# A nanobody interface with TusD

The target was TusD, a sulfurtransferase complex subunit from Buchnera aphidicola.

Target sequence: MKYMLVITGPIYGNQNAITGLLFARNLFSSGNNISSIFFYCNGVTNANINYSPDYNEFNLLQAWIDLHKKFRVKLKICTSAALRRGVISNKKKNMNQISIHFQFIGLIEIVQEMKNCDRIIQF

Starting nanobody, numbered sequentially along the chain: QVQLVESGGGLVQAGGSLRLSCAASGFTDNNYIMYWYRQAPGKEREWVAAINIGLERTEYADSVKGRFTISRDNAKNTVYLQMNSLKPEDTAVYYCYVTYFDTYWGQGTQVTVSA

Predicted structure:
């Protein structure tokens, strides 16, 4: 099956995004495919390179990047939600807060991708 | 429809240089990430370098930092991997890989570094 995961949970503050990551790992281990992980609402904070976990805390940003590098799952971040929350990348303003492994995407484009998925699951 | 055509592989002596090219077509904007991956015989395909076109940023695997440079010709939608100070352990098939709406692999180009 081909999935899209929608992550609305923030990088810090609740367990929704971590639950989404664990679900993604289980999908790949079960032979399923994930076309994209879409970060929306507070989920856009998952892309922020300025996130600094304590030494003993789980590094969720690195976990998303590792998943992407291993399985080549696309990491897509809502443009407007990121802008509203200050998760931005503007080279001219020297404001590089987003990991290079995330792509900005608009709602029209993500809806087109959703039409090609068997399941869409939100966290 | 996105198409990727790799070129520039070959045989080179250790310490030498090669430049790989990935010519891409079918993009209507700059919102994509191009990667170079490589696969040595008997090993899994591993990430080497990335260029995020939309963010205008690059990143390298630790094993190639300072030796390899990824760049783009803005006019041609062509991404290059300049490989300097090549070592025998760099021997692999090098793949161009793109994330856009969908994901796309090139056919691969062989790089062989002799001692």
């Amino acid at each position: 099956m081909k999935y899209m995961l929608v992550i609305t949970g923030p990088i810090y503050g609740n367990q929704n995004a971590i639950t989404g990551l664990l679900f993604a790992r289980n999908l790949f281990s079960s032979g399923n495919n994930i076309s994209s992980i879409f970060f929306y609402c507070n989920g856009v904070t998952n892309a922020n390179i300025n996130y600094s976990p304590d030494y003993n805390e789980f590094n969720l940003l690195q976990a998303w990047i590792d998943l992407h590098k291993k399985f080549r799952v696309k990491l897509k971040i809502c443009t407007s939600a990121a802008l509203r929350r200050g998760v931005i990348s503007n080279k001219k303003k020297n404001m590089n807060q987003i990991s290079i492994h995330f792509q900005f995407i608009g709602l029209i484009e993500i809806v087109q991708e959703m039409k090609n998925c068997d399941r869409i699951i939100q966290f | 429809q996105v198409q990727l055509v790799e070129s520039g592989g070959g045989l080179v002596q250790a310490g030498g240089s090669l430049r790989l090219s990935c010519a891409a077509s079918g993009f209507t904007d700059n919102n994509y990430i191009m990667y170079w991956y490589r696969q040595a015989p008997g090993k899994e395909r591993e990430w080497v370098a990335a260029i995020n076109i939309g963010l205008e940023r690059t990143e390298y695997a630790d094993s190639v930092k300072g030796r390899f440079t990824i760049s783009r010709d803005n006019a041609k939608n062509t991404v290059y991997l300049q490989m300097n100070s090549l070592k025998p352990e760099d021997t692999a098939v090098y793949y161009c890989y793109v994330t856009y709406f969908d994901t796309y692999w090139g056919q691969g180009t062989q790089v062989t570094v002799s001692a």

Every structure and effect on binding described here was computed by a predictive model, and none was measured.

## The contacts from H68 to K76

The first mutant carried E59W in CDR2. In the starting design, the initial incumbent, E59 formed a salt bridge with the target's K69, lay against its I100 and hydrogen-bonded to its H101. Predicted affinity decreased sharply, and the model could not place the mutant reliably. A bulky, neutral indole was probably a poor match for a site that had held a carboxylate.

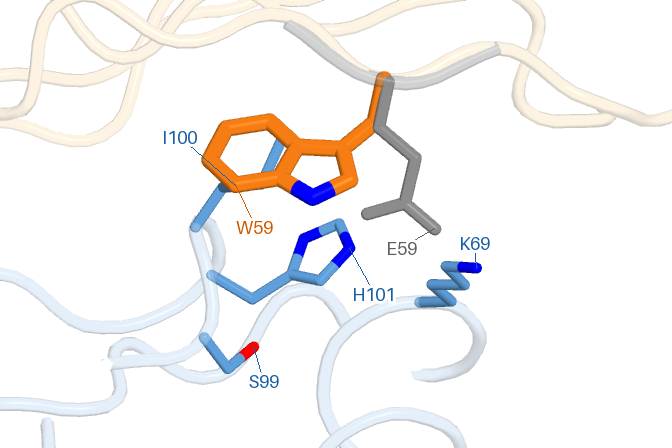
E59W laid onto the earlier pose near the target's K69, I100 and H101, with the old side chain in gray, the new one in orange and target residues in blue. These views use one predicted model apiece and draw its polar contacts as dashes; some don't hold up in repeat predictions, and the text doesn't count them.

D102L replaced a CDR3 aspartate that only grazed the target's K74. The change was computed to be unfavorable, and the binding mode became uncertain. So light a contact explained little, although a negative charge may have been useful near the lysine.

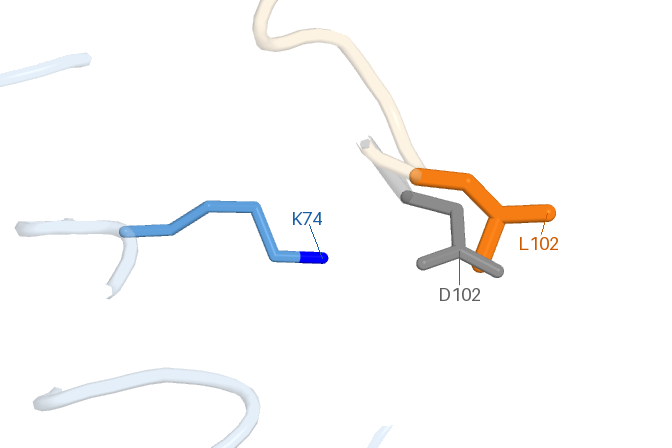
D102L beside the target's K74.

Y35F removed the hydroxyl from a CDR1 tyrosine that hydrogen-bonded to the target's H68 and H101 and rested against H68. This mutant was less likely to bind, by the model, and had no well-defined placement. Since the ring remained, the cost probably came from losing the hydroxyl's bonds to the histidines.

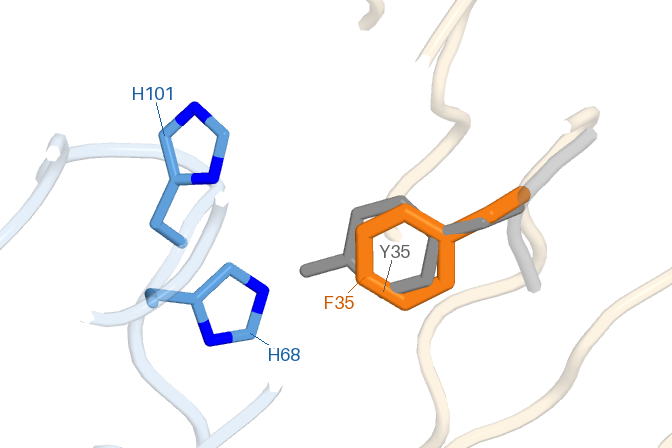
Y35F with the target's H68 and H101.

In Y32G+Y97H, the CDR1 residue Y32 had only brushed the target's Q103, while Y97 in CDR3 had lain along the target's R72 and hydrogen-bonded to its backbone. The pair was predicted to be harmful and yielded no dependable model. Histidine may have been too short to reach that backbone, or glycine may have loosened CDR1.

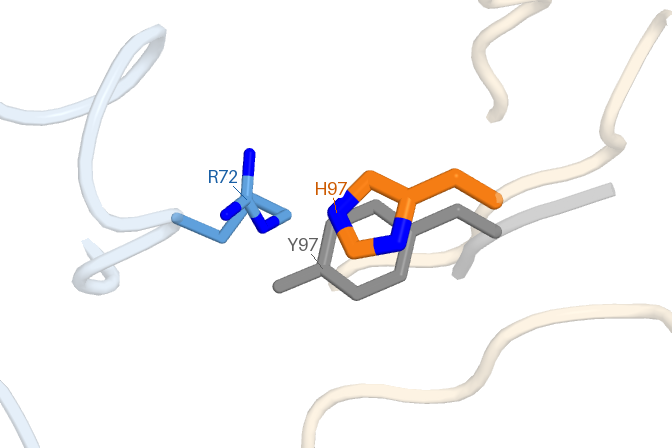
Y97H next to the target's R72.

E59P+Y100D altered the glutamate that met the target's K69, I100 and H101, along with a CDR3 tyrosine in faint contact with the target's K74, K76 and Q103. Together they were predicted to destabilize the complex severely, leaving its geometry unresolved. Proline could not supply glutamate's polar bonds and may have distorted the backbone, but Y100D could also have contributed.

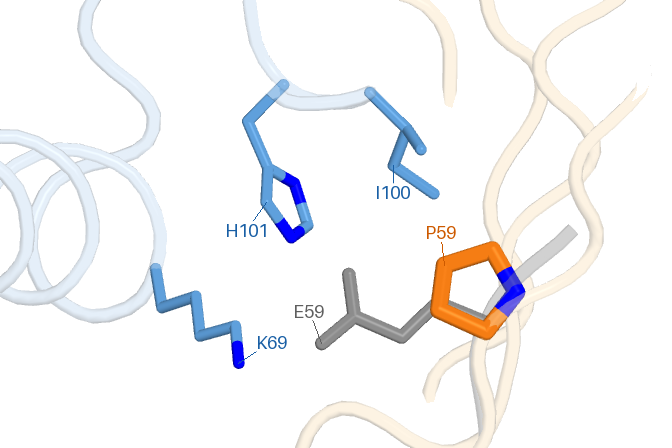
E59P superposed on the earlier pose, with the target's K69, I100 and H101.

## CDR2 and the stretch from I98 to F104

N52P changed an asparagine that hydrogen-bonded to the target's backbone at I100 and F102 and also leaned on I100. Predicted affinity fell steeply, and no convincing arrangement emerged. An asparagine amide can both donate and accept hydrogen bonds, which suits exposed backbone. Proline's side chain can do neither, and its ring may also have bent CDR2.

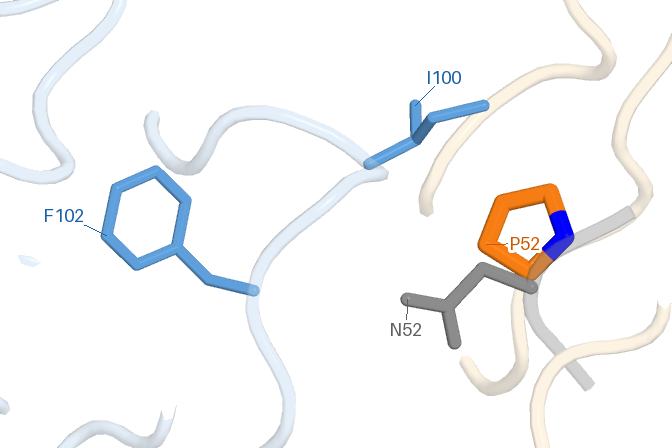
N52P laid onto the earlier pose beside the target's I100 and F102.

L55V+E59W shortened a leucine that sat against the target's I98 and F104, and again replaced the glutamate paired with the target's K69. The mutant was much less likely to bind, by the model, which could not settle on an orientation. E59W alone had produced a similar loss, so the effect of valine remained unknown.

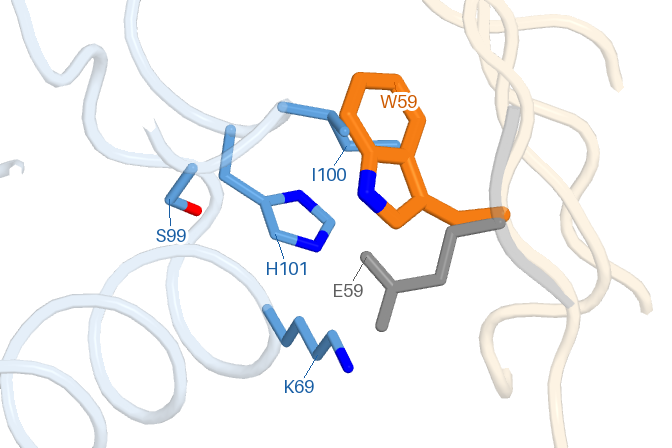
E59W superposed on the earlier pose among the target's K69, S99, I100 and H101.

## CDR1 and CDR3 along the target's strands

T103W enlarged a CDR3 threonine that lay against the target's K74. The change was predicted to destabilize the complex, and the modelled placement was unreliable. The space beside the lysine may have been too tight for tryptophan.

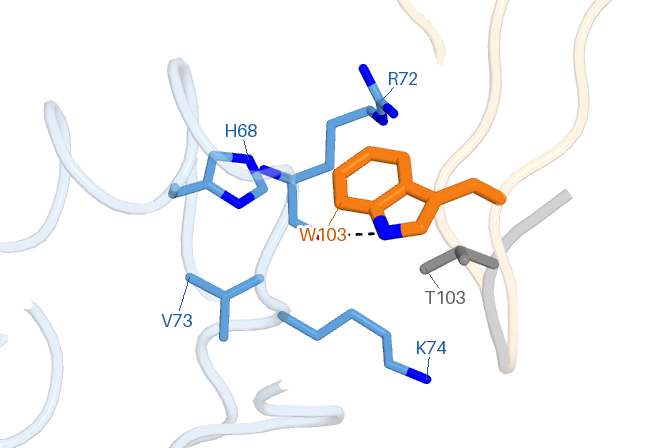
T103W with the target's H68, R72, V73 and K74.

N31I+F101V affected both loops. N31 had hydrogen-bonded through its backbone to the target's Q103 and also bonded to the backbone of the target's F104. F101 had made backbone hydrogen bonds to the target's K74 and K76 and rested on its E109. The combination was computed to be strongly unfavorable, with no trustworthy structure. Isoleucine lacks asparagine's amide, and either branched residue might have shifted the bonding backbone, but their effects could not be separated.

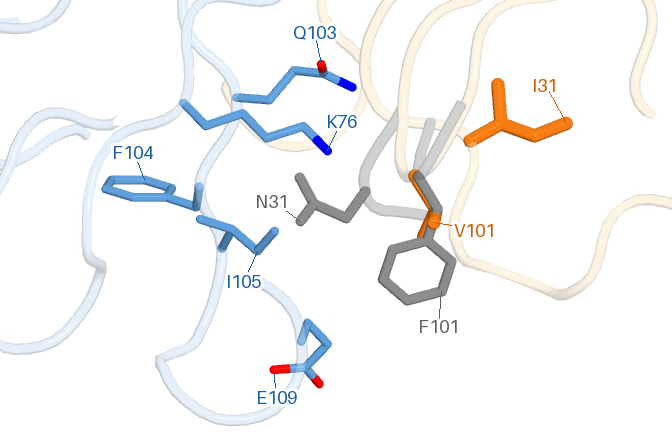
N31I and F101V with the target's K76, Q103, F104 and E109.

I33L+Y35F replaced an isoleucine nestled against the target's H101 and Q103, together with the tyrosine bonded to the target's H68 and H101. The pair was predicted to be very harmful, and the model found no clear way to dock it. The loss exceeded that of Y35F alone, suggesting that position 33 was sensitive to shape even between two hydrophobic isomers.

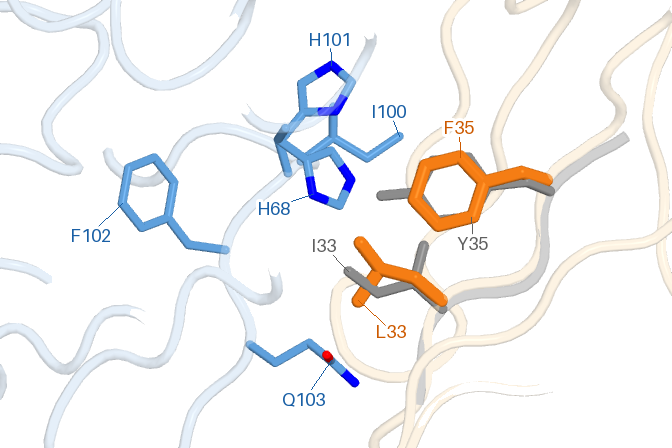
I33L and Y35F near the target's H68, H101 and Q103.

T99V exchanged a hydroxyl for a methyl group in CDR3, where threonine had pressed against the target's K74 and made a backbone hydrogen bond to its Q103. Predicted affinity increased, and the mutant became the incumbent. V99 kept the K74 contact, although the bond to Q103 and the salt bridge from the binder's E59 to the target's K69 dropped out. The contacts therefore did not explain the gain. Valine may simply have suited the hydrocarbon stem of the lysine better.

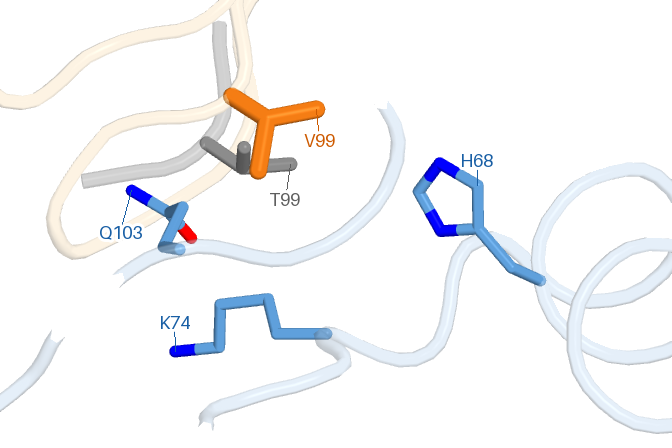
T99V among the target's H68, K74 and Q103.

## The histidine pair and its surroundings

Y35M was made on the T99V incumbent, where Y35 hydrogen-bonded to the target's H68 and H101 and lay against H101. Predicted affinity dropped greatly, and the complex could no longer be modelled with confidence. Methionine offered neither hydroxyl nor ring, and this larger loss than with Y35F hinted that both had been useful.

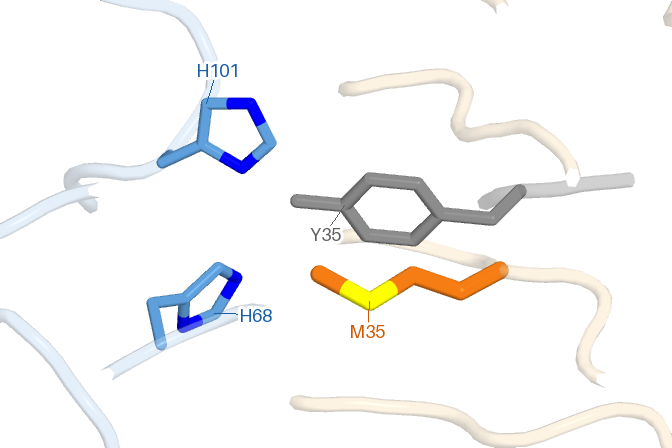
Y35M beside the target's H68 and H101.

L55F put an aromatic ring in place of the CDR2 leucine that touched the target's I98 and F104. The change was predicted to be helpful and joined T99V in the incumbent. F55 kept those partners and also reached the target's S89 and I100, probably covering this largely hydrophobic patch more fully. Elsewhere, the binder's E59 regained its salt bridge to the target's K69 and settled against its H101, and the binder's F101 recovered a backbone hydrogen bond to the target's K76.

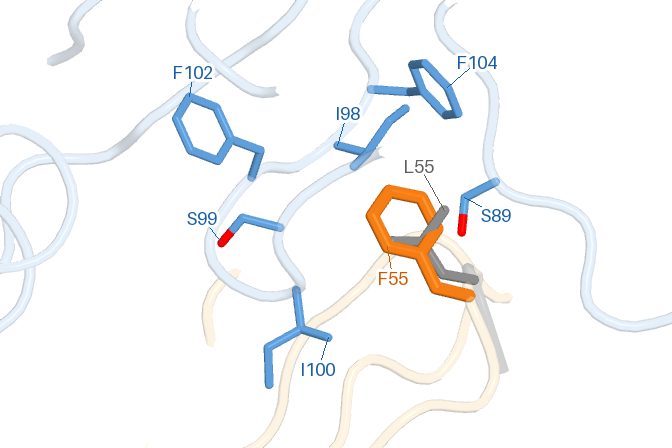
L55F with the target's S89, I98, I100 and F104.

Y35N shortened the tyrosine that, in the new incumbent, both contacted and hydrogen-bonded to the target's H68 and H101. It was computed to be highly unfavorable. N35 only skimmed H68. Although polar, asparagine was apparently too short to span the gap to the histidines.

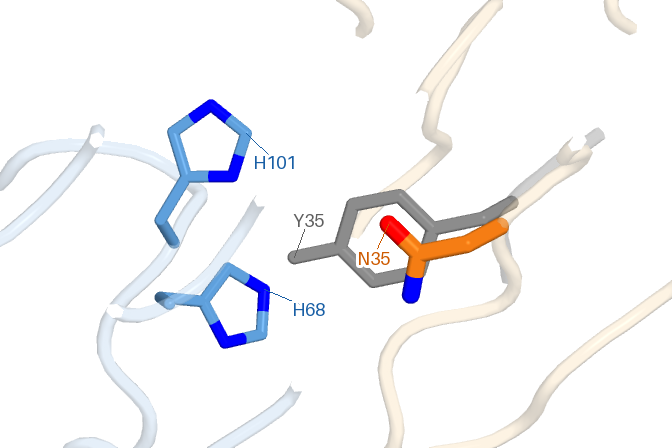
Y35N with the target's H68 and H101.

Y35N+F101K combined the same replacement of the histidine-binding tyrosine with a change at F101, whose backbone bonded to the target's K74 and K76. The pair was predicted to stabilize the complex, and both changes entered the incumbent. N35 still scarcely reached the target's H68. K101 retained only the backbone bond to K74, and a salt bridge between the binder's D102 and the target's K74 disappeared.

Because Y35N alone had been so costly, the rescue was attributable to F101K, although the contacts did not account for it. Lysine might have complemented the target's nearby E109, but no such salt bridge appeared. F101K was never tried with Y35 retained, so there was no evidence that asparagine itself helped.

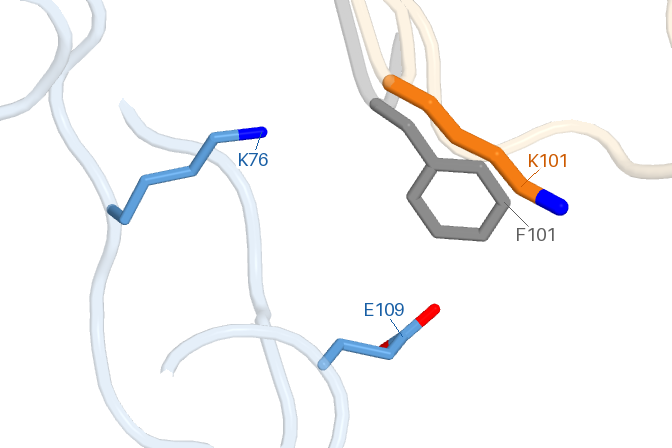
F101K near the target's K76 and E109.

## CDR1 near K91 and Q103

N30D+Y32R introduced opposite charges into CDR1, where N30 had no persistent target contact and Y32 only grazed the target's Q103. Predicted affinity was essentially unchanged, and the incumbent stayed. D30 found no steady partner and R32 met Q103 just as lightly, suggesting that both lay at the margin of the interface.

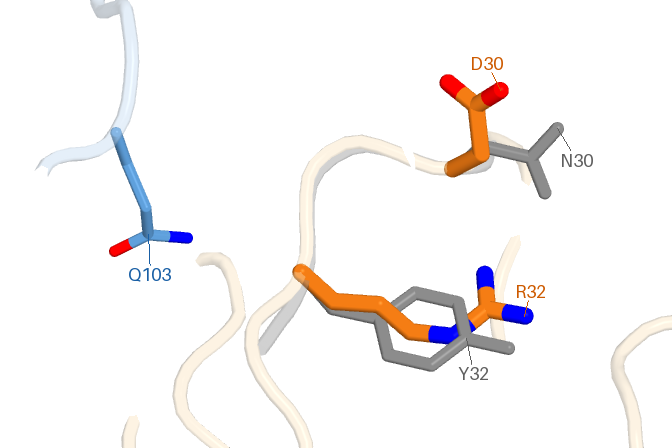
N30D and Y32R with the target's Q103.

N30D was then made alone, again replacing an asparagine without a lasting target contact. It was predicted to be harmless but brought no gain, and was not kept. This time D30 formed a salt bridge with the target's K91. An exposed ion pair competes with water, which may explain why it added so little.

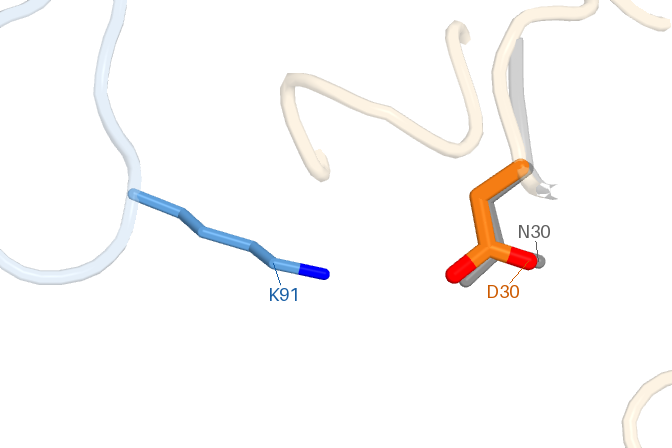
N30D and the target's K91.

I33E placed a charge where isoleucine had fitted against the target's H101 and Q103. By the model, this mutant was far less likely to bind. E33 made no steady contact with the target, and the binder's W47 lost its hold on the target's H101. A carboxylate was probably ill suited to a snug site that even leucine had seemed to fit poorly.

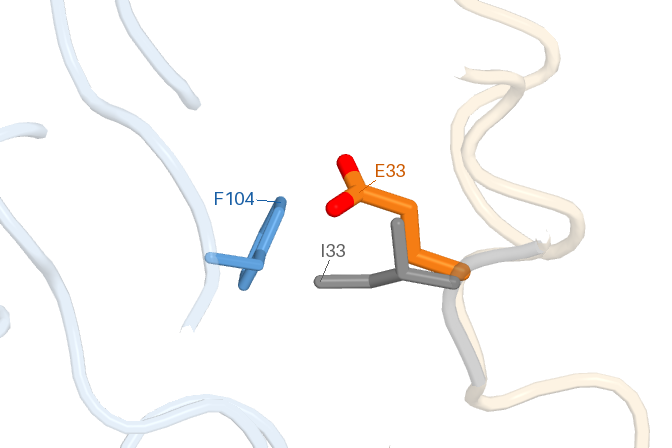
I33E near the target's F104, with the old binder laid onto the new pose.

## The whole interface

The best design carried Y35N+L55F+T99V+F101K. Its predicted affinity was far higher than that of the start, and its interface was modelled with confidence.

Final sequence: QVQLVESGGGLVQAGGSLRLSCAASGFTDNNYIMNWYRQAPGKEREWVAAINIGFERTEYADSVKGRFTISRDNAKNTVYLQMNSLKPEDTAVYYCYVVYKDTYWGQGTQVTVSA

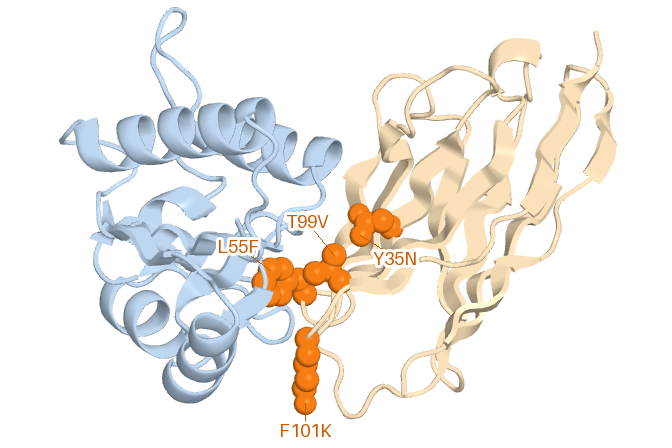
The final complex, with the target in pale blue, the binder in pale orange and side chains that differ from the start as orange spheres.

The predictions favored a binder that followed the target's stretch from I98 to F104 closely. That meant an aromatic ring at binder position 55, isoleucine at 33, an amide at 52 to bond with the target's backbone, and glutamate at 59 facing the target's K69 and H101. The binder's N31 and R57 added bonds to the backbone of this stretch, and its E56 paired with the target's K91.

On the other side, the binder's Y37, Y97 and W105 surrounded the target's R72, and its W47 lay against the target's K69 and H101, though none of these was changed alone. Beside the target's K74, the predictions favored valine at binder position 99, aspartate over leucine at 102 and threonine over tryptophan at 103. At 35 they preferred tyrosine to every single replacement tried, and accepted asparagine only alongside lysine at 101.

They disfavored proline at binder position 52, tryptophan at 59 and a negative charge at 33, and gave no reward for the charges added at 30 and 32.